The target is a bacterial RelE/ParE family toxin from a type II toxin-antitoxin system.

Target sequence: MTYSVSIKQSAAKAIDKLPREDRLRIITAIDQLKINPIAGSVLKGEFSGLRRIRIGSYRVVYEVQEQKLVVLVVRIGHRREVYR

Starting nanobody, numbered sequentially along the chain: QVQLQESGGGLVQPGGSLRLSCAASGFDPSYYYGRWYRQAPGEEREFVAFINWRDGSTNYADSVKGRFTISRDNGKNTLYLQMNSLKPEDTAVYFCVASKTFLNKSWGQGTQVTVSS

Predicted structure:
């Protein structure tokens, strides 16, 4: 089964601010989640229920919604900023 | 619409224990996450505990690890928080939270826990 990807508006705005090369790498990594939605590491604490993938110094924080077959991207940002 | 009602709060001495319950009505099988938050007067709400009902995984705030246990019953729509070795800094209003997704959280009314000698 293949998941669809949905991107929260704030995450979409964050990716638009990135340099083109970084944006392309991140979009490619997000697209791969359609095939392997559990590729990211499970997050803890306040972000429990979410997963994260790493792209260089950037992080994509997302939720796997199994019953909808949706990957929802909730945050994209630099590792120093994205968990704030 | 899910409706949540906490119970089990009260006054307890330091070192004591309490068990909070959160009864859910209007809950359906699409709700997969349970959480507890707390709020002391004049402070922001603070994460306490999380449970993923589907895989049974749990997470806790560092301040409560080893003392608090979140659980959910097998046949009831009830979320629990077992609180052991209570400290004065645990004094707060405790809220249960149920959600279908990270973004779609439903909150209870809160129950007061007071830990004092």
């Amino acid at each position: 089964m293949t998941y669809s990807v949905s991107i929260k508006q704030s995450a979409a705005k964050a990716i638009d601010k990135l340099p083109r090369e970084d944006r392309l790498r991140i979009i490619t990594a997000i697209d791969q989640l359609k095939i392997n939605p559990i590729a990211g590491s499970v997050l803890k604490g306040e972000f429990s229920g979410l997963r994260r993938i790493r792209i260089g110094s950037y992080r994509v924080v997302y939720e796997v919604q199994e019953q909808k077959l949706v990957v929802l991207v909730v945050r994209i940002g630099h590792r120093r900023e994205v968990y704030r | 619409q899910v409706q949540l009602q906490e119970s089990g709060g009260g006054l307890v001495q330091p070192g004591g224990s309490l068990r909070l319950s959160c009864a859910a009505s209007g809950f359906d099988p699409s709700y997969y996450y349970g959480r507890w938050y707390r709020q002391a007067p004049g402070e922001e709400r603070e994460f306490v505990a999380f449970i993923n009902w589907r895989d049974g995984s749990t997470n806790y705030a560092d301040s409560v690890k080893g003392r608090f246990t979140i659980s959910r019953d097998n046949g009831k729509n009830t979320l629990y928080l077992q609180m052991n070795s209570l400290k004065p800094e645990d004094t707060a209003v405790y809220f249960c939270v149920a959600s279908k997704t990270f973004l779609n959280k439903s909150w209870g009314q809160g129950t007061q826990v007071t830990v004092s000698s």

Nothing here is measured in a lab: every structure and outcome is a computed prediction.

Does pairing T101→K with L103→Y in the binder's CDR3 reduce its predicted affinity? The starting design has no reliable placement on the target, so neither old residue has contacts we can name.

Result: Yes, predicted affinity seems to decrease, and the starting design stays. This candidate cannot be placed reliably either, so contacts cannot tell us whether the added charge or the aromatic ring is responsible.

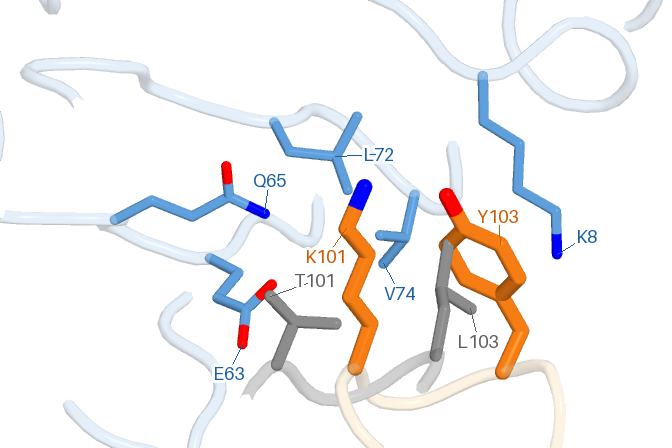
L103→Y and T101→K near target K8, E63, Q65, L72 and V74, with old side chains gray, new ones orange and target residues blue. Here and below, any dashes link polar atoms that lie close in one sampled model; some don't hold up in repeat predictions, and the text doesn't count them.

Is it correct to say that F102→M outperforms the starting design in predicted binding? It swaps a CDR3 ring, whose partners are uncertain, for a flexible hydrophobic chain.

Result: Incorrect; it is predicted to underperform and is dropped. The binder's position remains unresolved, leaving no contacts to explain the decline.

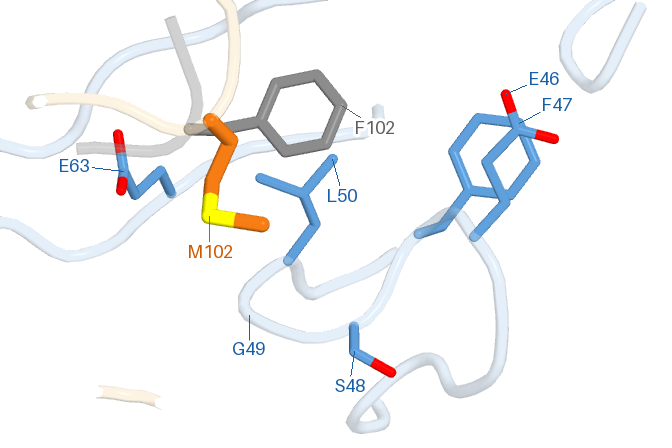
F102→M with target E46 through L50 and E63.

Would you expect L103→E to loosen the modelled hold on the target? The CDR3 leucine, with no established contacts, gives way to a negative charge.

Result: No, the modelled hold tightens, and this becomes the best design so far. The binder now has a credible position, with E103 lying against target K8 and forming a salt bridge. Leucine cannot pair with that lysine's charge, so the glutamate probably supplies an anchor.

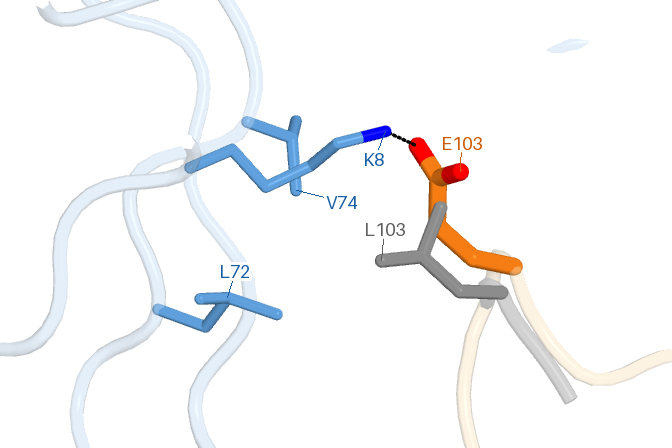
L103→E with target K8, L72 and V74.

Does adding Y32→S reduce predicted affinity? This CDR1 tyrosine makes no consistent contact with the target.

Result: No, predicted affinity seems to increase greatly, and S32 joins E103 in the best design so far. The serine makes no consistent contact either, but its neighbors gain some. Binder Y33 hydrogen bonds to the backbone of target G49 and rests against target E63, while the backbone of binder P29 hydrogen bonds to target Q67. Removing a bulky ring may let CDR1 settle more favorably.

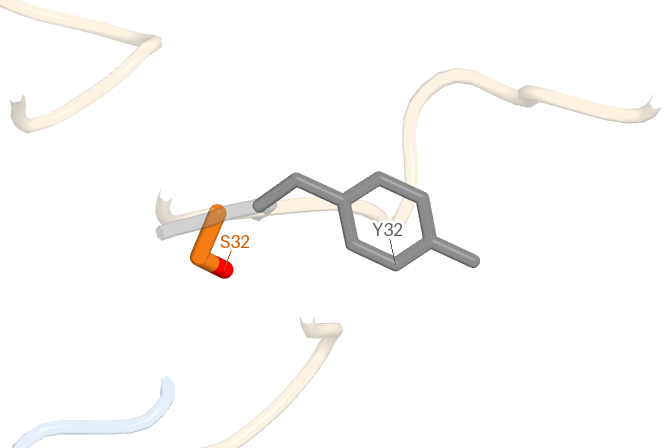
Y32→S, with no target residue close enough to be drawn.

Is it correct to say that F50→S with F102→R outperforms the best design so far in predicted binding? Binder F50, in CDR2, lies against target S48 and G49. Binder F102 nestles among target loop residues E46, F47 and L50, and its backbone hydrogen bonds to target E63.

Result: Incorrect; it is predicted to underperform badly and is set aside. The binder loses its defined position. Two rings covering the same target loop have become polar side chains, and this candidate cannot separate their effects.

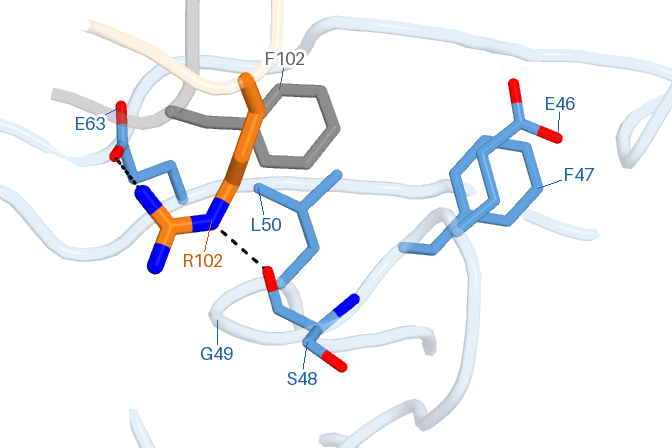
F102→R with target E46 through L50 and E63.

Would you expect F102→L to loosen the modelled hold? Leucine keeps a hydrophobic side chain where the ring meets target E46, F47 and L50.

Result: Yes, the modelled hold loosens sharply, so F102 stays. No dependable placement emerges. Hydrophobicity alone appears insufficient, perhaps because a smaller, branched side chain cannot reproduce the ring's broad, flat surface.

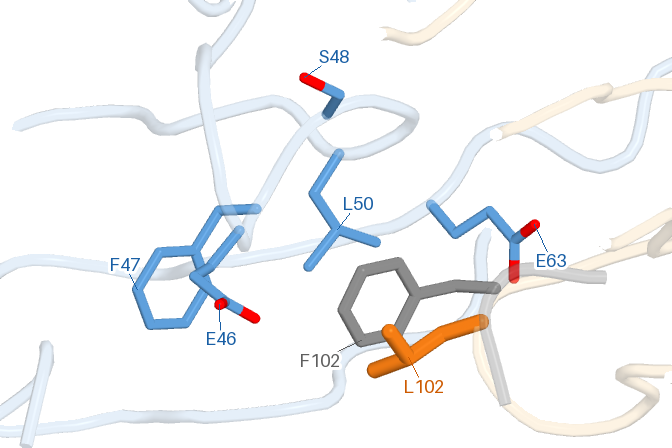
F102→L, overlaid on the earlier design's pose, with target E46, F47, S48, L50 and E63.

Does Y31→V with F50→W reduce predicted affinity? Binder Y31, in CDR1, only grazes target Q67, while binder F50 covers target S48 and G49.

Result: Yes, predicted affinity seems to fall steeply, and neither substitution is kept. The model can no longer place the binder with confidence. Tryptophan may be too large for a spot so near the target's backbone, or valine may disturb CDR1, and both could contribute.

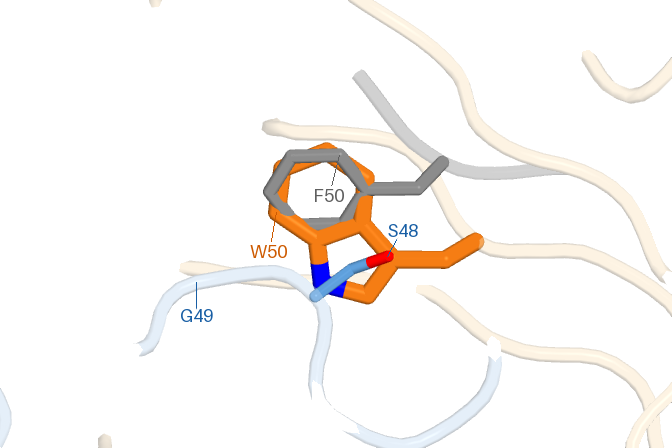
F50→W with target S48 and G49.

Is it correct to say that F102→R by itself outperforms the best design so far in predicted binding? The ring it replaces touches target F47 and L50 as well as the acidic E46.

Result: Incorrect; it is predicted to underperform by a wide margin and is discarded. With no reliable placement, there is no evidence of a salt bridge to the nearby glutamates. This substitution suffices for a large loss even with binder F50 intact, probably because a charged chain is a poor stand-in for a ring against nonpolar residues.

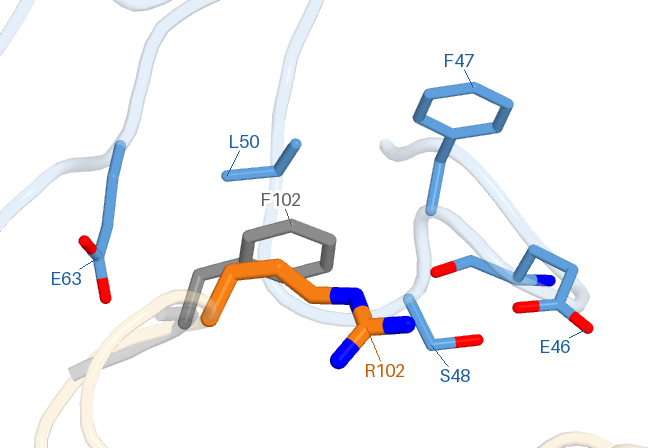
F102→R, overlaid on the earlier design's pose, with target E46, F47, S48, L50 and E63.

Would you expect P29→I with T101→R to loosen the modelled hold? Binder P29 bonds through its backbone to target Q67, and binder T101 lightly brushes target E63 and Q65.

Result: Yes, the modelled hold loosens greatly, and both are dropped. The binder's position becomes uncertain. Proline restricts the backbone and may help shape CDR1, while arginine may need more room than threonine's site offers. We cannot tell which matters more.

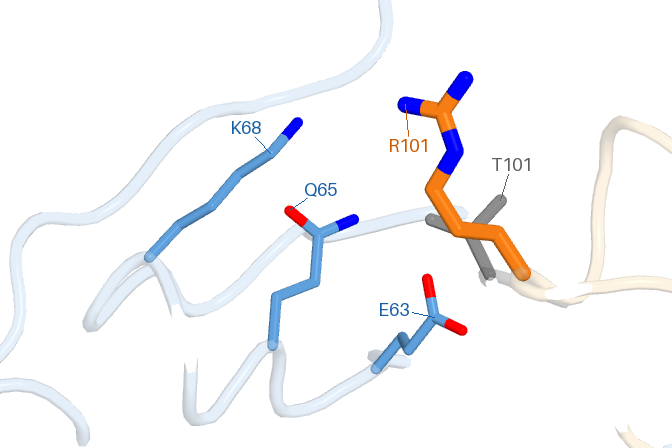
T101→R with target E63, Q65 and K68.

Does Y31→F with F102→L reduce predicted affinity? The first removes a hydroxyl from a residue skimming target Q67, and the second replaces the ring against target E46, F47 and L50.

Result: Yes, predicted affinity seems to drop heavily, and the best design so far stands. This candidate has no trustworthy placement. Since F102→L does the same alone, we learn only that Y31→F does not rescue it.

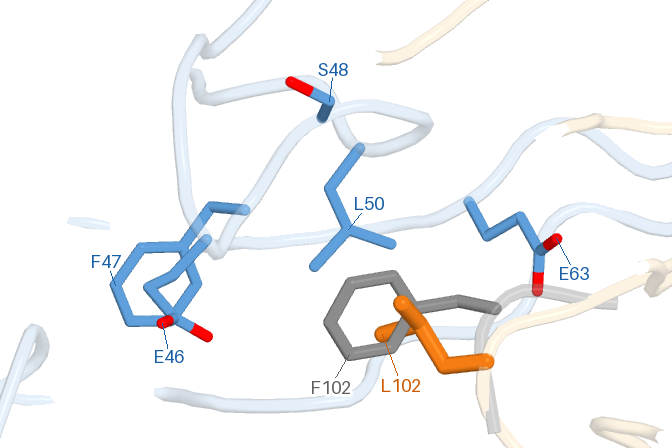
F102→L, overlaid on the earlier design's pose, with target E46, F47, S48, L50 and E63.

Is it correct to say that F102→M outperforms the best design so far in predicted binding, now that S32 and E103 are present? In this background, the phenylalanine has defined partners in target E46, F47 and L50.

Result: Incorrect; it is predicted to underperform severely and is not kept. The binder no longer settles into a clear position. Methionine is unfavorable in both backgrounds, which suggests that a flexible hydrophobic chain cannot replace the rigid ring.

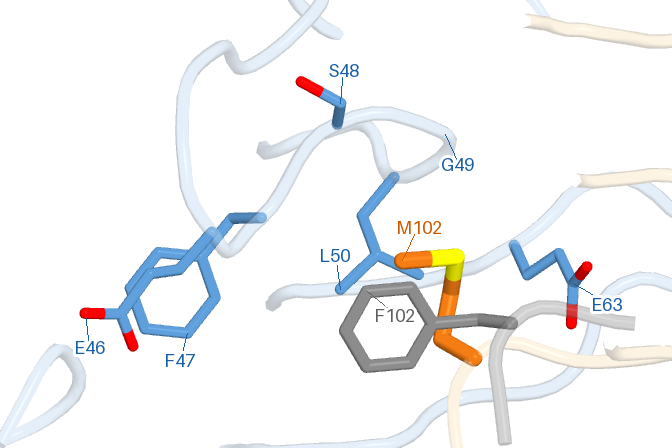
F102→M with target E46 through L50 and E63.

Would you expect Y31→R alone to loosen the modelled hold? The tyrosine makes only glancing contact with target Q67.

Result: Yes, the modelled hold loosens greatly, so Y31 stays. Arginine still grazes target Q67, but three hydrogen bonds vanish elsewhere: the binder's P29 backbone to target Q67, binder Y37 to target E46, and the binder's F102 backbone to target E63. The tyrosine may therefore support the binder's shape or orientation despite touching so little of the target.

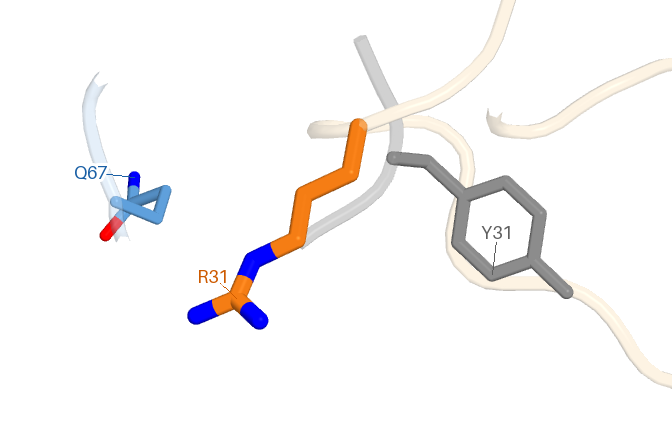
Y31→R with target Q67.

Does F50→Y with R54→L, both in CDR2, reduce predicted affinity? Binder F50 rests on target S48 and G49, and binder R54 just reaches target E66.

Result: Yes, predicted affinity seems to decrease sharply, and the pair is left behind. No convincing placement remains. The added hydroxyl may crowd the target loop, or losing a positive charge near a glutamate may be costly. Neither possibility is tested separately.

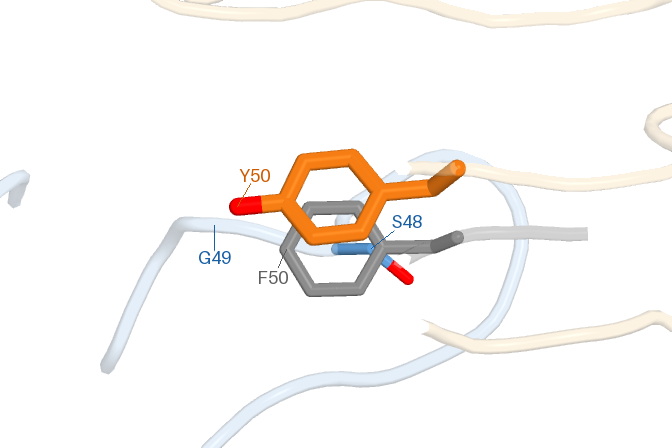
F50→Y with target S48 and G49.

Is it correct to say that N59→Q with E103→W outperforms the best design so far in predicted binding? Binder N59, in CDR2, lies against target K44 and hydrogen bonds to target S48 and the backbone of target G45. Binder E103 forms the salt bridge with target K8.

Result: Incorrect; it is predicted to underperform by far and is rejected. Its position on the target is unresolved. Glutamine's extra carbon could misalign the short-range hydrogen bonds, and tryptophan cannot form a salt bridge, so either could account for the loss.

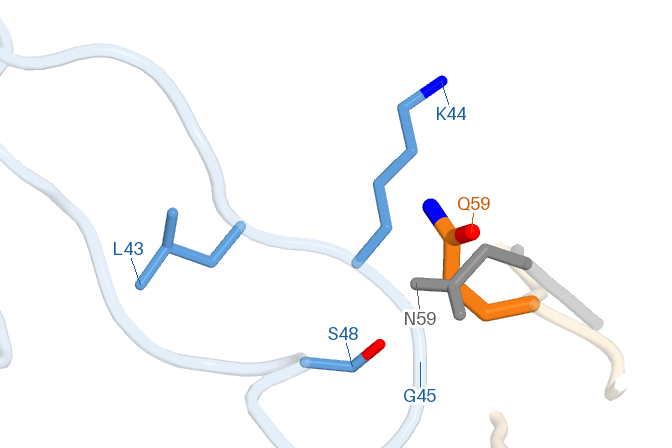
N59→Q with target L43, K44, G45 and S48.

Would you expect Y31→Q with E103→Q to loosen the modelled hold? Binder Y31 brushes target Q67, and binder E103 pairs with target K8.

Result: Yes, the modelled hold loosens drastically, and both original residues stay. The binder again lacks a dependable position. Glutamine keeps glutamate's size without its charge, so the outcome fits a need for the salt bridge. However, position 31 has already proved sensitive and could explain it too.

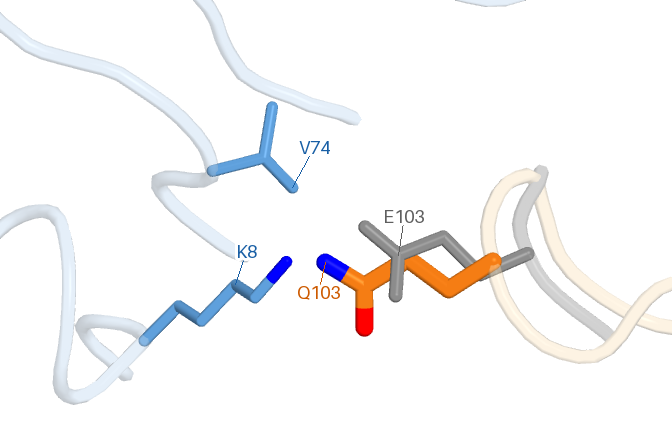
E103→Q with target K8 and V74.

Does F102→D reduce predicted affinity? A short acidic side chain replaces the ring that contacts target E46, F47 and L50.

Result: Yes, predicted affinity seems to decrease greatly, and F102 is retained. There is no reliable placement. Aspartate offers little nonpolar surface and may be repelled by target E46 and E63. Since leucine, methionine and arginine also fare badly, the simplest shared explanation is loss of the ring.

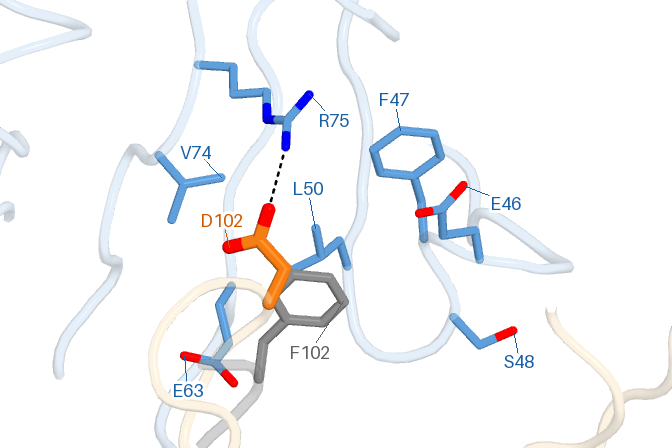
F102→D with target E46, F47, S48, L50, E63, V74 and R75.

Is it correct to say that D28→T with K105→R outperforms the best design so far in predicted binding? Neither binder D28, in CDR1, nor binder K105, in CDR3, touches the target consistently.

Result: Correct; it is predicted to outperform it, and both substitutions are carried forward. T28 still has no consistent contact, R105 just reaches target E46, and binder F102 gains contact with target S48. Meanwhile, the binder's P29 backbone loses its bond to target Q67, and the binder's framework F47 no longer rests on target E46. A more positive binder may suit this glutamate-rich surface, but the mixed contacts do not clearly explain the gain, and neither substitution can take sole credit.

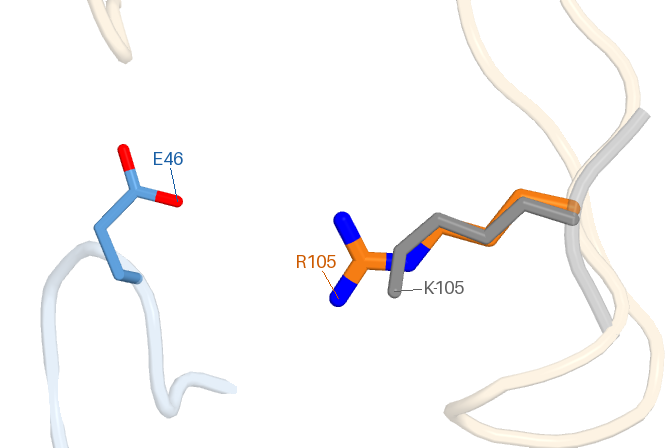
K105→R with target E46.

Would you expect Y31→R with Y33→L to loosen the modelled hold? Binder Y31 now has no consistent target contact. Binder Y33 lies against target G49 and E63, hydrogen bonding to the glycine's backbone and to the glutamate.

Result: Yes, the modelled hold loosens greatly, and the pair is dropped. The binder cannot be placed with confidence. Leucine lacks tyrosine's ring and hydroxyl, but Y31→R was already damaging alone in an earlier background, so the share due to Y33→L is unknown.

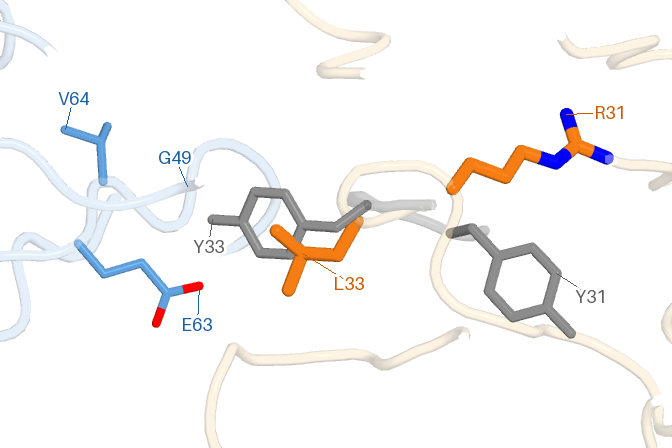
Y33→L and Y31→R, overlaid on the earlier design's pose, with target G49, E63 and V64.

The best design overall carries D28→T, Y32→S, L103→E and K105→R. It is predicted to bind far better than the starting nanobody, although its modelled interface is only moderately certain.

Final sequence: QVQLQESGGGLVQPGGSLRLSCAASGFTPSYSYGRWYRQAPGEEREFVAFINWRDGSTNYADSVKGRFTISRDNGKNTLYLQMNSLKPEDTAVYFCVASKTFENRSWGQGTQVTVSS

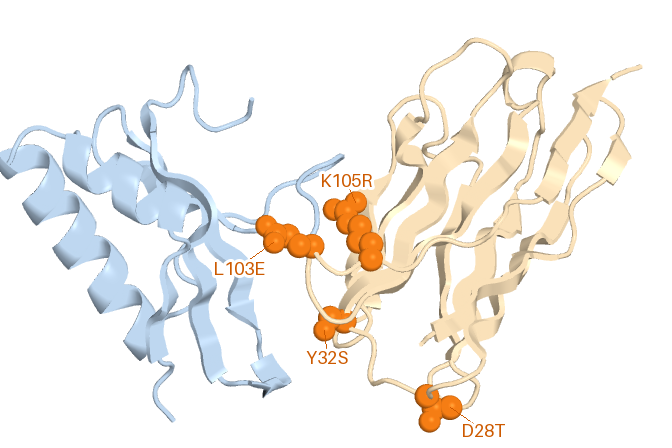
The whole final complex, with the target pale blue, the binder pale orange and side chains that differ from the start shown as orange spheres.

So what does this target want from a binder? The predictions favor covering its loop from K44 to L50 with aromatic rings and well-placed hydrogen bonds. The clearest preference is for phenylalanine at binder position 102, against target F47, S48 and L50, with its backbone bonded to target E63. Binder F50 covers target S48 and G49, and binder Y33 bridges target G49 and E63, though neither is tested alone.

Polar side chains secure the same loop in the model. Binder N59 bonds to target G45 and S48, binder R35 to the backbone of target S48, and framework Y37 to target E46, while the binder's F47 rests on target G45. Beyond the loop, the predictions favor complementary charges: an acid at binder 103 for target K8, and binder R54, which in the final design forms a salt bridge with target E66. The backbone of binder S30 adds a hydrogen bond to target Q67.

Residues with little direct contact matter too. The predictions favor a small serine at binder 32, tyrosine retained at 31, and T28 with R105 as a pair. They argue against aliphatic or charged replacements for F102, arginine at 31 and, less conclusively, giving up the negative charge at 103.